# Side-chain requirements of an antibody Fv against a Selenomonas single-stranded DNA-binding protein

The surface covered by the antibody on the single-stranded DNA-binding protein of Selenomonas centres on a short helix, bordered by strands and loops. It offers an exposed tyrosine and asparagine, several charged side chains and stretches of accessible backbone. All structures and outcomes described here are computed predictions, and none has been measured.

Target sequence: MSINNCTISGRLTKDVECRMTQSGKSVAAFTLACDRRKRKDAPPDAPTADFINCVAWDKLAQTIGNYCGKGKEIAIEAHLQSRSYEDKHGVKRYVTEAVLERMEFCGKKDDGGAPGGNGYENNDPRFATPVPDEEIPF

Starting Fv: VH: QVQLQQPGAELVKPGASVKLSCKASGYTFTDYPIHWVKQRPGRGLEWIGRIYTDNGSAKYNEKFKSKATLTVDKPSSTAYMQLSSLTSEDSAVYYCARFVGPEIIALGYWGQGTTVTVSS VL: QAVVTQESALTTSPGETVTLTCRSSTGAVADGYYANWVQEKPDHLFTGLIGGTSDRVPGVPARFSGSLIGNKAALTITGAQTEDEAIYFCALYYNNLEVFGGGTKLTVL

A model of the two together, with the target as the first chain:
């Protein structure tokens, strides 16, 4: 059995909806925006964040759907999982997703303040991944 | 201690609007959504909706979508529900509530409720 | 939409085990449906008991337990006490919505 772990924190790019699969399992798919450290020699157009596709199942999906909206900062422990799907043009695509095992909220120091490092977000459809319709055991 | 403070009563006229308050204390207001629940005698509880207190995004029971509007004021740690076009069917006790925490998805903290009486 | 149904009333005695049930009009309550149970005592005193179908809220007596039984969510009180006389509501989570039942009035004689 290989080592497969990731621990990340980031902010939700949109409100999350918890869905039911055909088998009655709860699932939530979402994207975390993970800010990069700004380097002094970085080009002006360098990316400022990484967008990580995430999937939560069962109780975690319900927790995220109930507690977490756009802009919420969370920390997760996950394992990475690769899968394929066909896009709307019939092209086979591969995606790597962080499948949540644990999550915790990250507190904000200044709750009433302006959006700090999160004033920019990318809701480009290219980052929207189809919701999985079955949980793959691991 | 987590507390959700609501006024005890509101007397309002048919056709008017009322704005109900729920002042939170004892926790970081923006960490937890606020839920709103209606209770009429013999009718049980009805979930009206919930609002994310950090971004102001609300989700409603379809039955209440044209009746209720949920808002928050972060500086005062206060959630609001406005009820519009009041009729006698809106006479009820209205509660705000919060989940216990992310590990237990249970409405464990409740306000004492505001009794709204719609009277001509 | 979905209607959540509970017994309207149940009667038990101190020391007895009683089970309250909660069913959905849309079918069986499955593992993906998470039930909440709340207790209402006089003067609108609400206490959350169970969330996530079986997770007891801290401070709630161990005699309260939640489970799935057959096609229903269930709240079991093992060794009922006279102070357990109350109205018990369940709520089921459907498609990011909460749906409450009508409540069960429990009488402890």
């Amino acid at each position: 059995m290989s080592i497969n772990n990731c621990t990340i924190s980031g902010r939700l790019t949109k409100d999350v909806e918890c869905r039911m699969t055909q088998s009655g399992k709860s699932v939530a798919a979402f994207t975390l925006a993970c800010d990069r450290r700004k380097r002094k020699d970085a080009p002006p157009d360098a990316p400022t964040a990484d967008f990580i596709n995430c999937v939560a199942w069962d109780k975690l999906a319900q927790t995220i759907g109930n507690y977490c909206g756009k802009g919420k900062e969370i920390a997760i422990e996950a394992h990475l999982q690769s899968r394929s799907y066909e896009d709307k043009h019939g092209v086979k695509r591969y995606v790597t997703e962080a499948v949540l095992e644990r999550m915790e909220f990250c507190g904000k120091k200044d709750d009433g303040g302006a959006p700090g490092g999160n004033g920019y977000e990318n809701n480009d459809p290219r980052f929207a991944t189809p919701v999985p319709d079955e949980e793959i055991p691991f | 201690q987590v507390q959700l403070q609501q006024p005890g009563a509101e007397l309002v006229k048919p056709g008017a609007s009322v704005k109900l308050s729920c002042k939170a204390s004892g926790y970081t207001f923006t960490d937890y959504p606020i839920h709103w629940v209606k209770q009429r005698p013999g009718r049980g509880l009805e979930w009206i909706g919930r609002i994310y207190t950090d971004n102001g995004s609300a989700k409603y029971n379809e039955k209440f979508k044209s009746k209720a509007t949920l808002t928050v004021d972060k500086p005062s740690s206060t959630a609001y529900m406005q009820l519009s076009s009041l009729t006698s069917e809106d006479s009820a006790v209205y509660y705000c509530a919060r989940f216990v925490g992310p590990e237990i998805i249970a409405l464990g903290y409740w306000g004492q409720g505001t009794t709204v009486t719609v009277s001509s | 939409q979905a209607v959540v149904t509970q017994e309207s009333a149940l009667t038990t005695s101190p020391g007895e085990t009683v089970t309250l049930t909660c069913r959905s009009s849309t079918g069986a309550v499955a593992d993906g449906y998470y039930a909440n149970w709340v207790q209402e005592k006089p003067d609108h005193l609400f206490t959350g008991l169970i969330g996530g179908t079986s997770d007891r809220v801290p401070g709630v007596p161990a005699r309260f337990s939640g489970s799935l039984i057959g096609n229903k969510a269930a709240l079991t009180i093992t060794g009922a006490q006279t102070e357990d006389e109350a109205i018990y509501f369940c709520a089921l989570y459907y498609n990011n919505l909460e749906v409450f039942g009508g409540g069960t009035k429990l009488t402890v004689l």

Numbering runs sequentially along each chain, not by an antibody scheme. Binder residues are labelled heavy or light, and unlabelled residues belong to the target.

In the starting model, heavy Y32, heavy P33, heavy Y52 and heavy F99 surround Y67 on the helix, while heavy N55 and heavy S57 hydrogen-bond to D15 in a nearby loop. The light chain covers K59, Q62 and N66 on the helix and extends to M20 and G24 on the strands. Each step is compared with the reference, the best design up to that point, which is initially the starting Fv.

## Step 1. Heavy T30E, heavy Y32D and light Y33D

By the model's reckoning, the variant with heavy T30E, heavy Y32D and light Y33D is a far weaker binder than the reference. In the reference, heavy T30 grazes K72, heavy Y32 lies against Y67 and light Y33 rests on M20. The variant cannot be placed reliably on the target. Exchanging two rings for carboxylates beside largely nonpolar partners is a plausible cause, although the three effects cannot be separated.

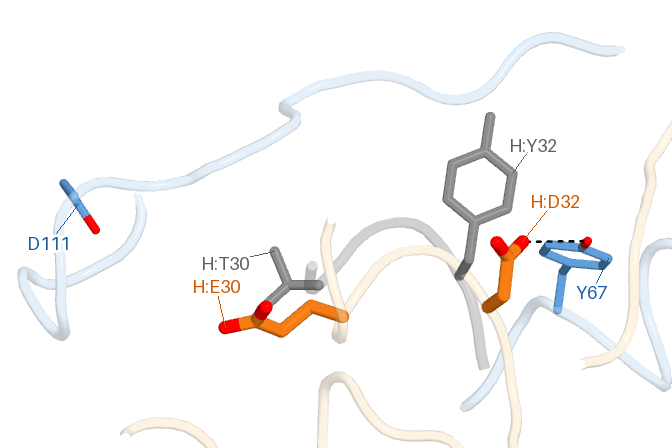
Heavy Y32D and heavy T30E with target Y67 and D111, showing old side chains in gray, new ones in orange and target residues in blue. Each close-up shows one of several predicted models, with close polar atoms joined by dashes; the text follows the consensus of the predictions, so the two can differ.

## Step 2. Heavy S57A

The heavy S57A variant's predicted affinity is far lower than that of the reference. The serine, in CDR-H2, hydrogen-bonds to D15, and with alanine the model finds no dependable binding arrangement. Since only a hydroxyl is removed, its bond to the target carboxylate is probably an important anchor.

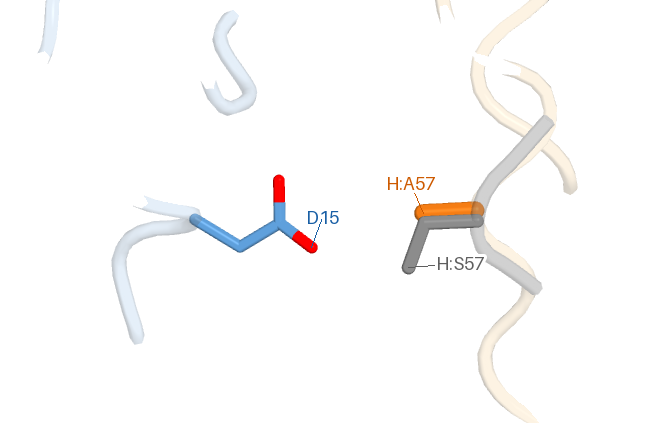
Heavy S57A with target D15.

## Step 3. Heavy Y52V

In this model, heavy Y52V appears to leave the Fv much worse at binding the target. The CDR-H2 tyrosine lies across D15, Y67, C68 and G69 and hydrogen-bonds to the backbone of G65 and C68. The valine variant yields no convincing complex, presumably because a short, branched side chain cannot span this patch.

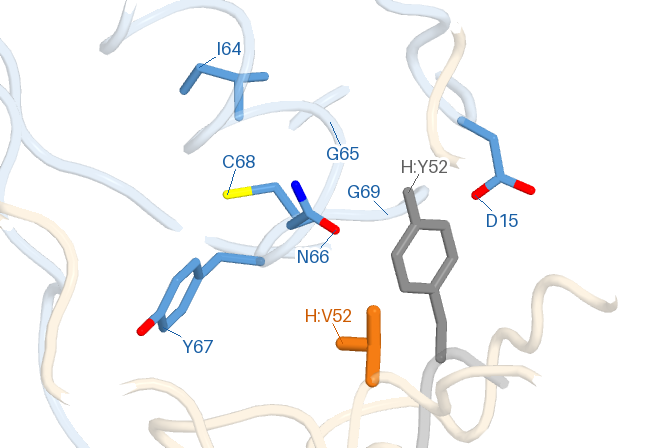
Heavy Y52V with target D15 and I64 through G69.

## Step 4. Light G32I

Following light G32I, the target is expected to be bound far more weakly than by the reference. This CDR-L1 glycine uses its backbone to hydrogen-bond with the backbone of G24, and with S26 and Q62. With isoleucine, the placement of the Fv becomes uncertain. Glycine may permit a close approach or a loop conformation that a side chain disturbs.

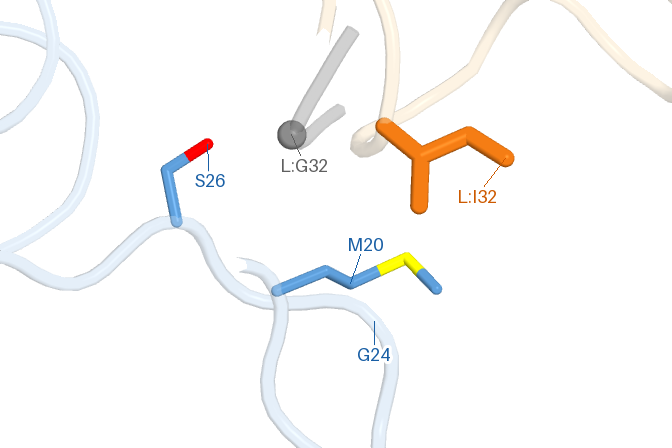
Light G32I with target M20, G24 and S26.

## Step 5. Heavy Y32V, heavy Y52S and heavy P102A

The model rates the combination of heavy Y32V, heavy Y52S and heavy P102A a much weaker binder than the reference. Both tyrosines originally contact Y67, while the CDR-H3 proline touches F105 and bonds through its backbone to T63. No reliable complex emerges. Shrinking all three side chains likely removes too much packing, though the loss cannot be assigned to any one.

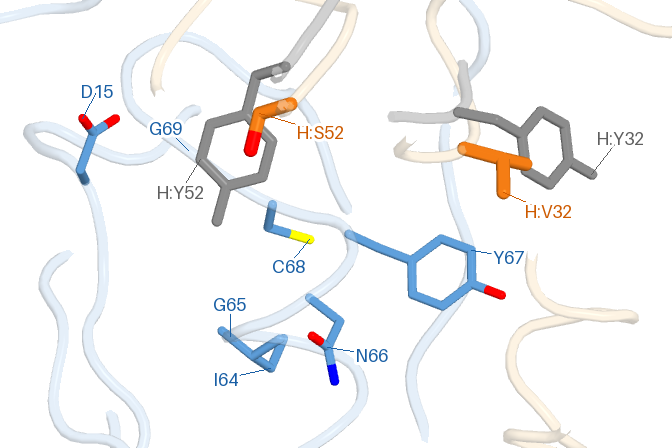
Heavy Y52S and heavy Y32V with target D15 and I64 through G69.

## Step 6. Heavy P33E

The computed affinity of the heavy P33E variant is lower than that of the reference. The CDR-H1 proline sits against Y67, whereas the glutamate forms a salt bridge with K72 in a different binding orientation. The new charge pair apparently does not compensate for giving up the original fit around Y67.

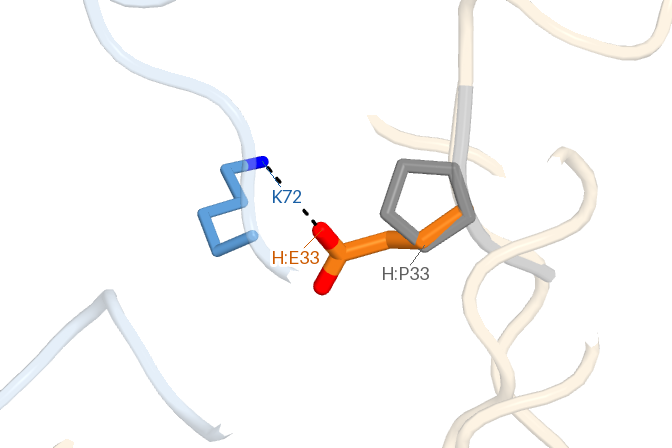
Heavy P33E with target K72, the old binder laid onto the new pose.

## Step 7. Heavy T30S, heavy P33L and light G32A

Together, heavy T30S, heavy P33L and light G32A leave the modelled Fv far worse at binding. They alter a marginal contact with K72, the proline against Y67 and the glycine bonded to G24, and the model no longer settles on a trustworthy pose. Steps 4 and 6 make the glycine and proline the likelier sources, but neither is isolated here.

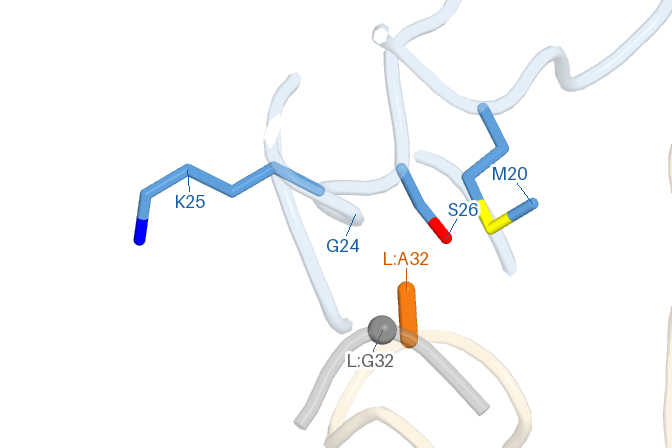
Light G32A with target M20, G24, K25 and S26.

## Step 8. Heavy P33G, heavy F99P and light G32A

With heavy P33G, heavy F99P and light G32A, predicted binding falls far below that of the reference. Heavy P33 and heavy F99 both ordinarily meet Y67, the latter also covering N66, and light G32 approaches G24. The variant's position on the target is unresolved. Each replacement adds or removes a glycine or proline, so altered loop shapes may compound the lost packing. The starting Fv remains the reference.

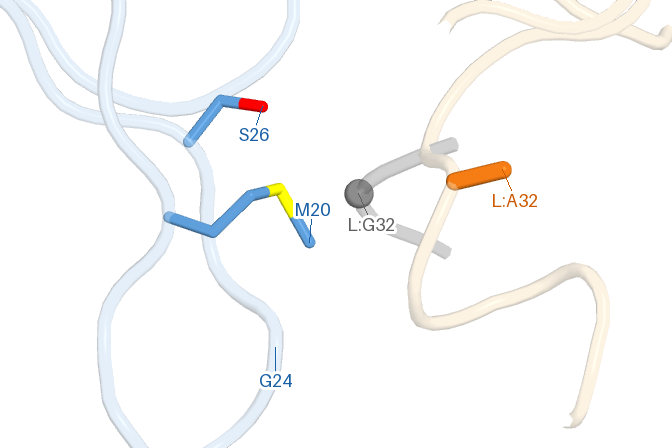
Light G32A with target M20, G24 and S26, the variant laid onto the earlier design's pose.

## Step 9. Heavy Y52F

By the model's reckoning, the heavy Y52F variant is a stronger binder than the reference. Phenylalanine gives up the hydrogen bonds to the G65 and C68 backbone, keeps the contacts with D15, Y67, C68 and G69, and adds N66. Elsewhere, light Y93 eases away from Q62.

Read alongside the valine of step 3, this suggests that the ring is what the site needs. A partly buried hydroxyl must shed water, and its hydrogen bonds may not repay that cost. Heavy Y52F is carried forward.

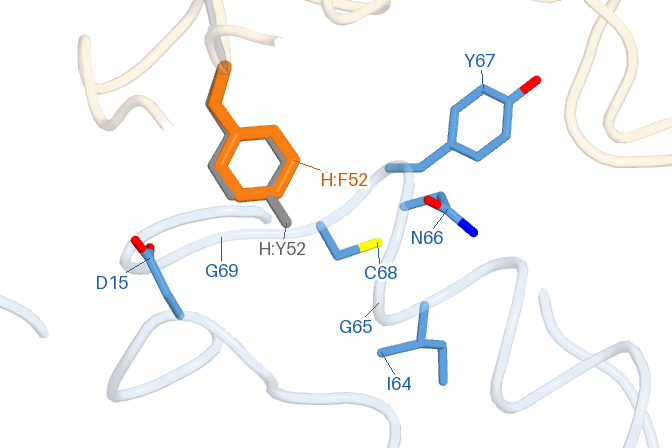
Heavy Y52F with target D15 and I64 through G69.

## Step 10. Light Y93Q

The light Y93Q variant's predicted affinity is higher than that of the reference. The CDR-L3 tyrosine now only brushes Q62 and N66, whereas glutamine hydrogen-bonds to N66. The Fv shifts, so that heavy D54 gains a salt bridge with K72 and heavy I105 meets N66, while light N96 loses a bond to the V16 backbone. A slimmer, flexible amide may suit this polar face of the helix and let both chains settle better. Light Y93Q joins the reference.

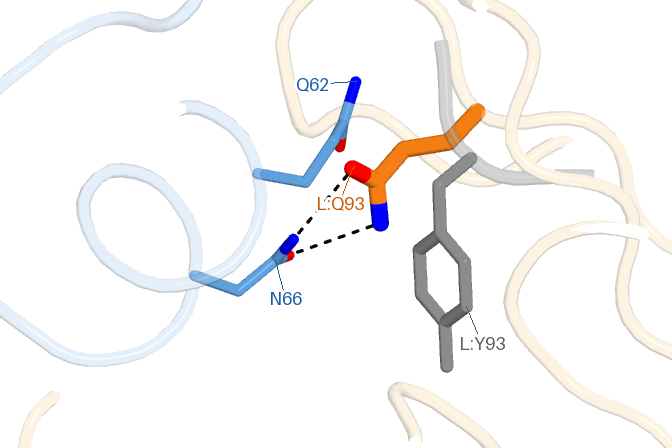
Light Y93Q with target Q62 and N66.

## Step 11. Heavy F99L

In this model, heavy F99L appears to leave the Fv no better or worse at binding. Leucine covers N66 and Y67 as phenylalanine does, which suggests that nonpolar bulk is sufficient at this CDR-H3 position. The reference keeps phenylalanine.

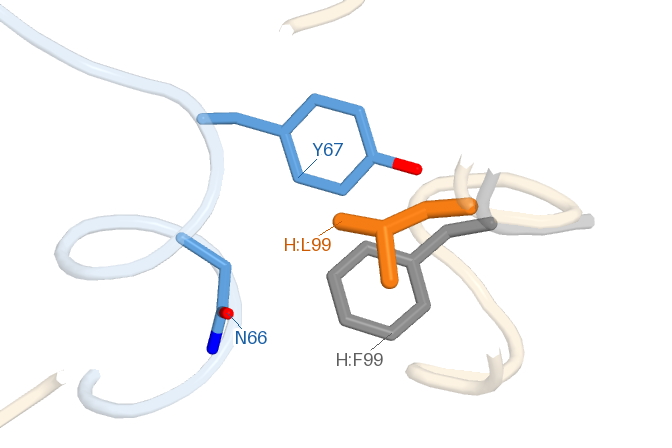
Heavy F99L with target N66 and Y67.

## Step 12. Heavy Y32H, light Y33H and light D55E

Following heavy Y32H, light Y33H and light D55E, the target is expected to be bound better than by the reference. Heavy H32 stays against Y67 and adds a hydrogen bond to it, while the backbone of heavy G101 loses its bond to that residue. Light H33 still rests on M20, and light E55, in CDR-L2, preserves the salt bridge with K59.

Unlike the aspartates of step 1, the histidines retain flat rings, which may explain why the packing survives. The gain belongs to the group, and all three replacements are carried forward.

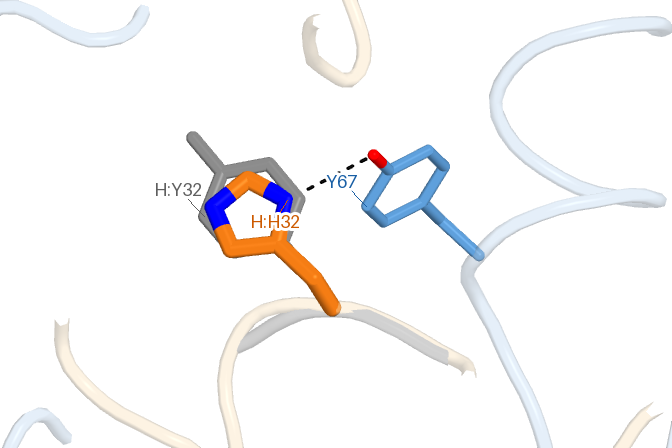
Heavy Y32H with target Y67, the old binder laid onto the new pose.

## Step 13. Light G32E

The model judges the light G32E variant a weaker binder than the reference. The backbone bond to G24 gives way to one with Q62, and the new carboxylate lies near the similarly charged D58. As the Fv shifts, light N95 bonds to the M20 backbone and light N96 to Q62 and N66. However, heavy P102 and heavy E103 lose their backbone bonds to T63 and K59, and light A30 leaves G24. Charge repulsion and the loss of glycine's close approach probably outweigh the additions.

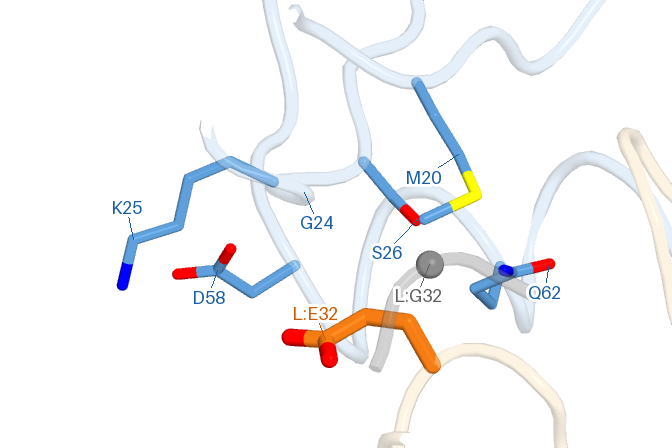
Light G32E with target M20, G24, K25, S26, D58 and Q62.

## Step 14. Heavy P33I, heavy F99S and heavy V100Y

With heavy P33I, heavy F99S and heavy V100Y, computed affinity is lower than that of the reference. Heavy I33 contacts N66 instead of Y67, heavy S99 scarcely reaches either, and heavy Y100 is as marginal to Y67 as the valine is. Light Q93 switches its bond from N66 to Q62, and heavy F52 loses contact with N66, among other adjustments. Thinner packing around Y67 is a reasonable explanation, though the individual contributions are unknown.

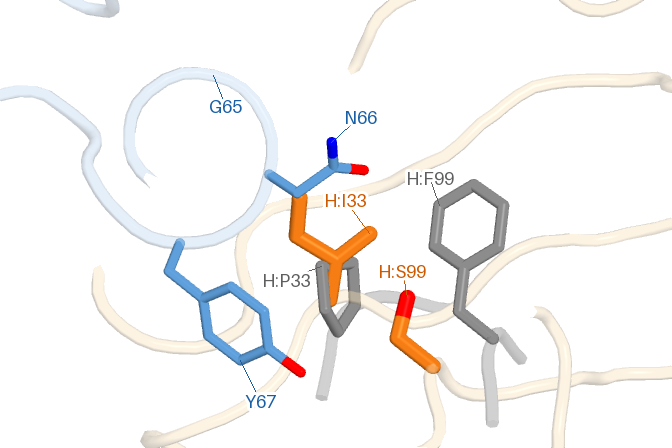
Heavy F99S and heavy P33I with target G65, N66 and Y67.

## Step 15. Heavy F99L

Applied to the reference from step 12, heavy F99L again leaves modelled binding about the same. Leucine maintains the contacts with N66 and Y67. Heavy I105 gains contact with Q62 and T63, and light E55 with K59, while light N96 leaves G65 and light Q93 loses its bond to N66. That bond therefore seems replaceable by other interactions. The reference is unchanged.

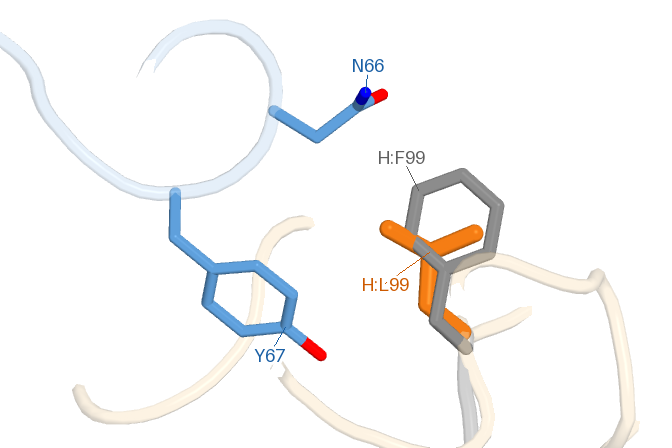
Heavy F99L with target N66 and Y67.

## The resulting design and the preferences of the site

The best design is that of step 12, carrying heavy Y32H, heavy Y52F, light Y33H, light D55E and light Y93Q. It is predicted to bind far better than the starting Fv, and its interface is modelled with confidence.

Final Fv: VH: QVQLQQPGAELVKPGASVKLSCKASGYTFTDHPIHWVKQRPGRGLEWIGRIFTDNGSAKYNEKFKSKATLTVDKPSSTAYMQLSSLTSEDSAVYYCARFVGPEIIALGYWGQGTTVTVSS VL: QAVVTQESALTTSPGETVTLTCRSSTGAVADGHYANWVQEKPDHLFTGLIGGTSERVPGVPARFSGSLIGNKAALTITGAQTEDEAIYFCALQYNNLEVFGGGTKLTVL

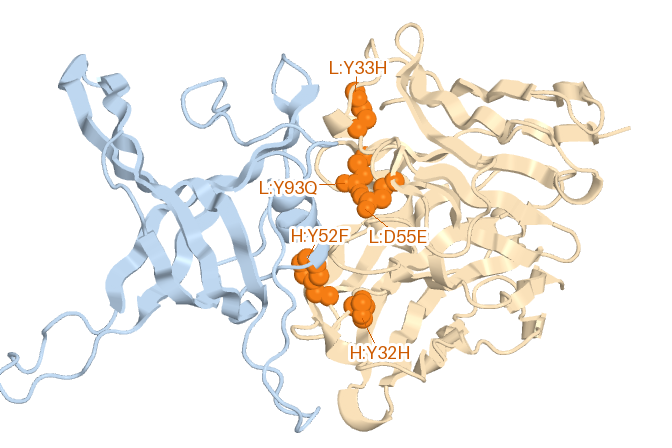
The whole final complex, with the target in pale blue, the binder in pale orange and side chains that differ from the start as orange spheres.

The predictions favor close packing around target N66 and Y67. This comes from an aromatic ring at heavy 52, preferably phenylalanine, together with proline at heavy 33 and either phenylalanine or leucine at heavy 99. Around this core, they favor a hydroxyl at heavy 57 for D15, glutamine over tyrosine at light 93, and glycine at light 32 against the G24 backbone. Rings at heavy 32 and light 33, facing Y67 and M20, and an acid at light 55 facing K59 also suit the site, although the two histidines and the glutamate are supported only as a set.

They disfavor shrinking the side chains around Y67, introducing acids into that cluster or near D58, removing the hydroxyl that meets D15, and replacing the glycine at light 32. In these models, a new hydrogen bond or salt bridge is a poor exchange for the close fit against the helix and its neighbouring strands.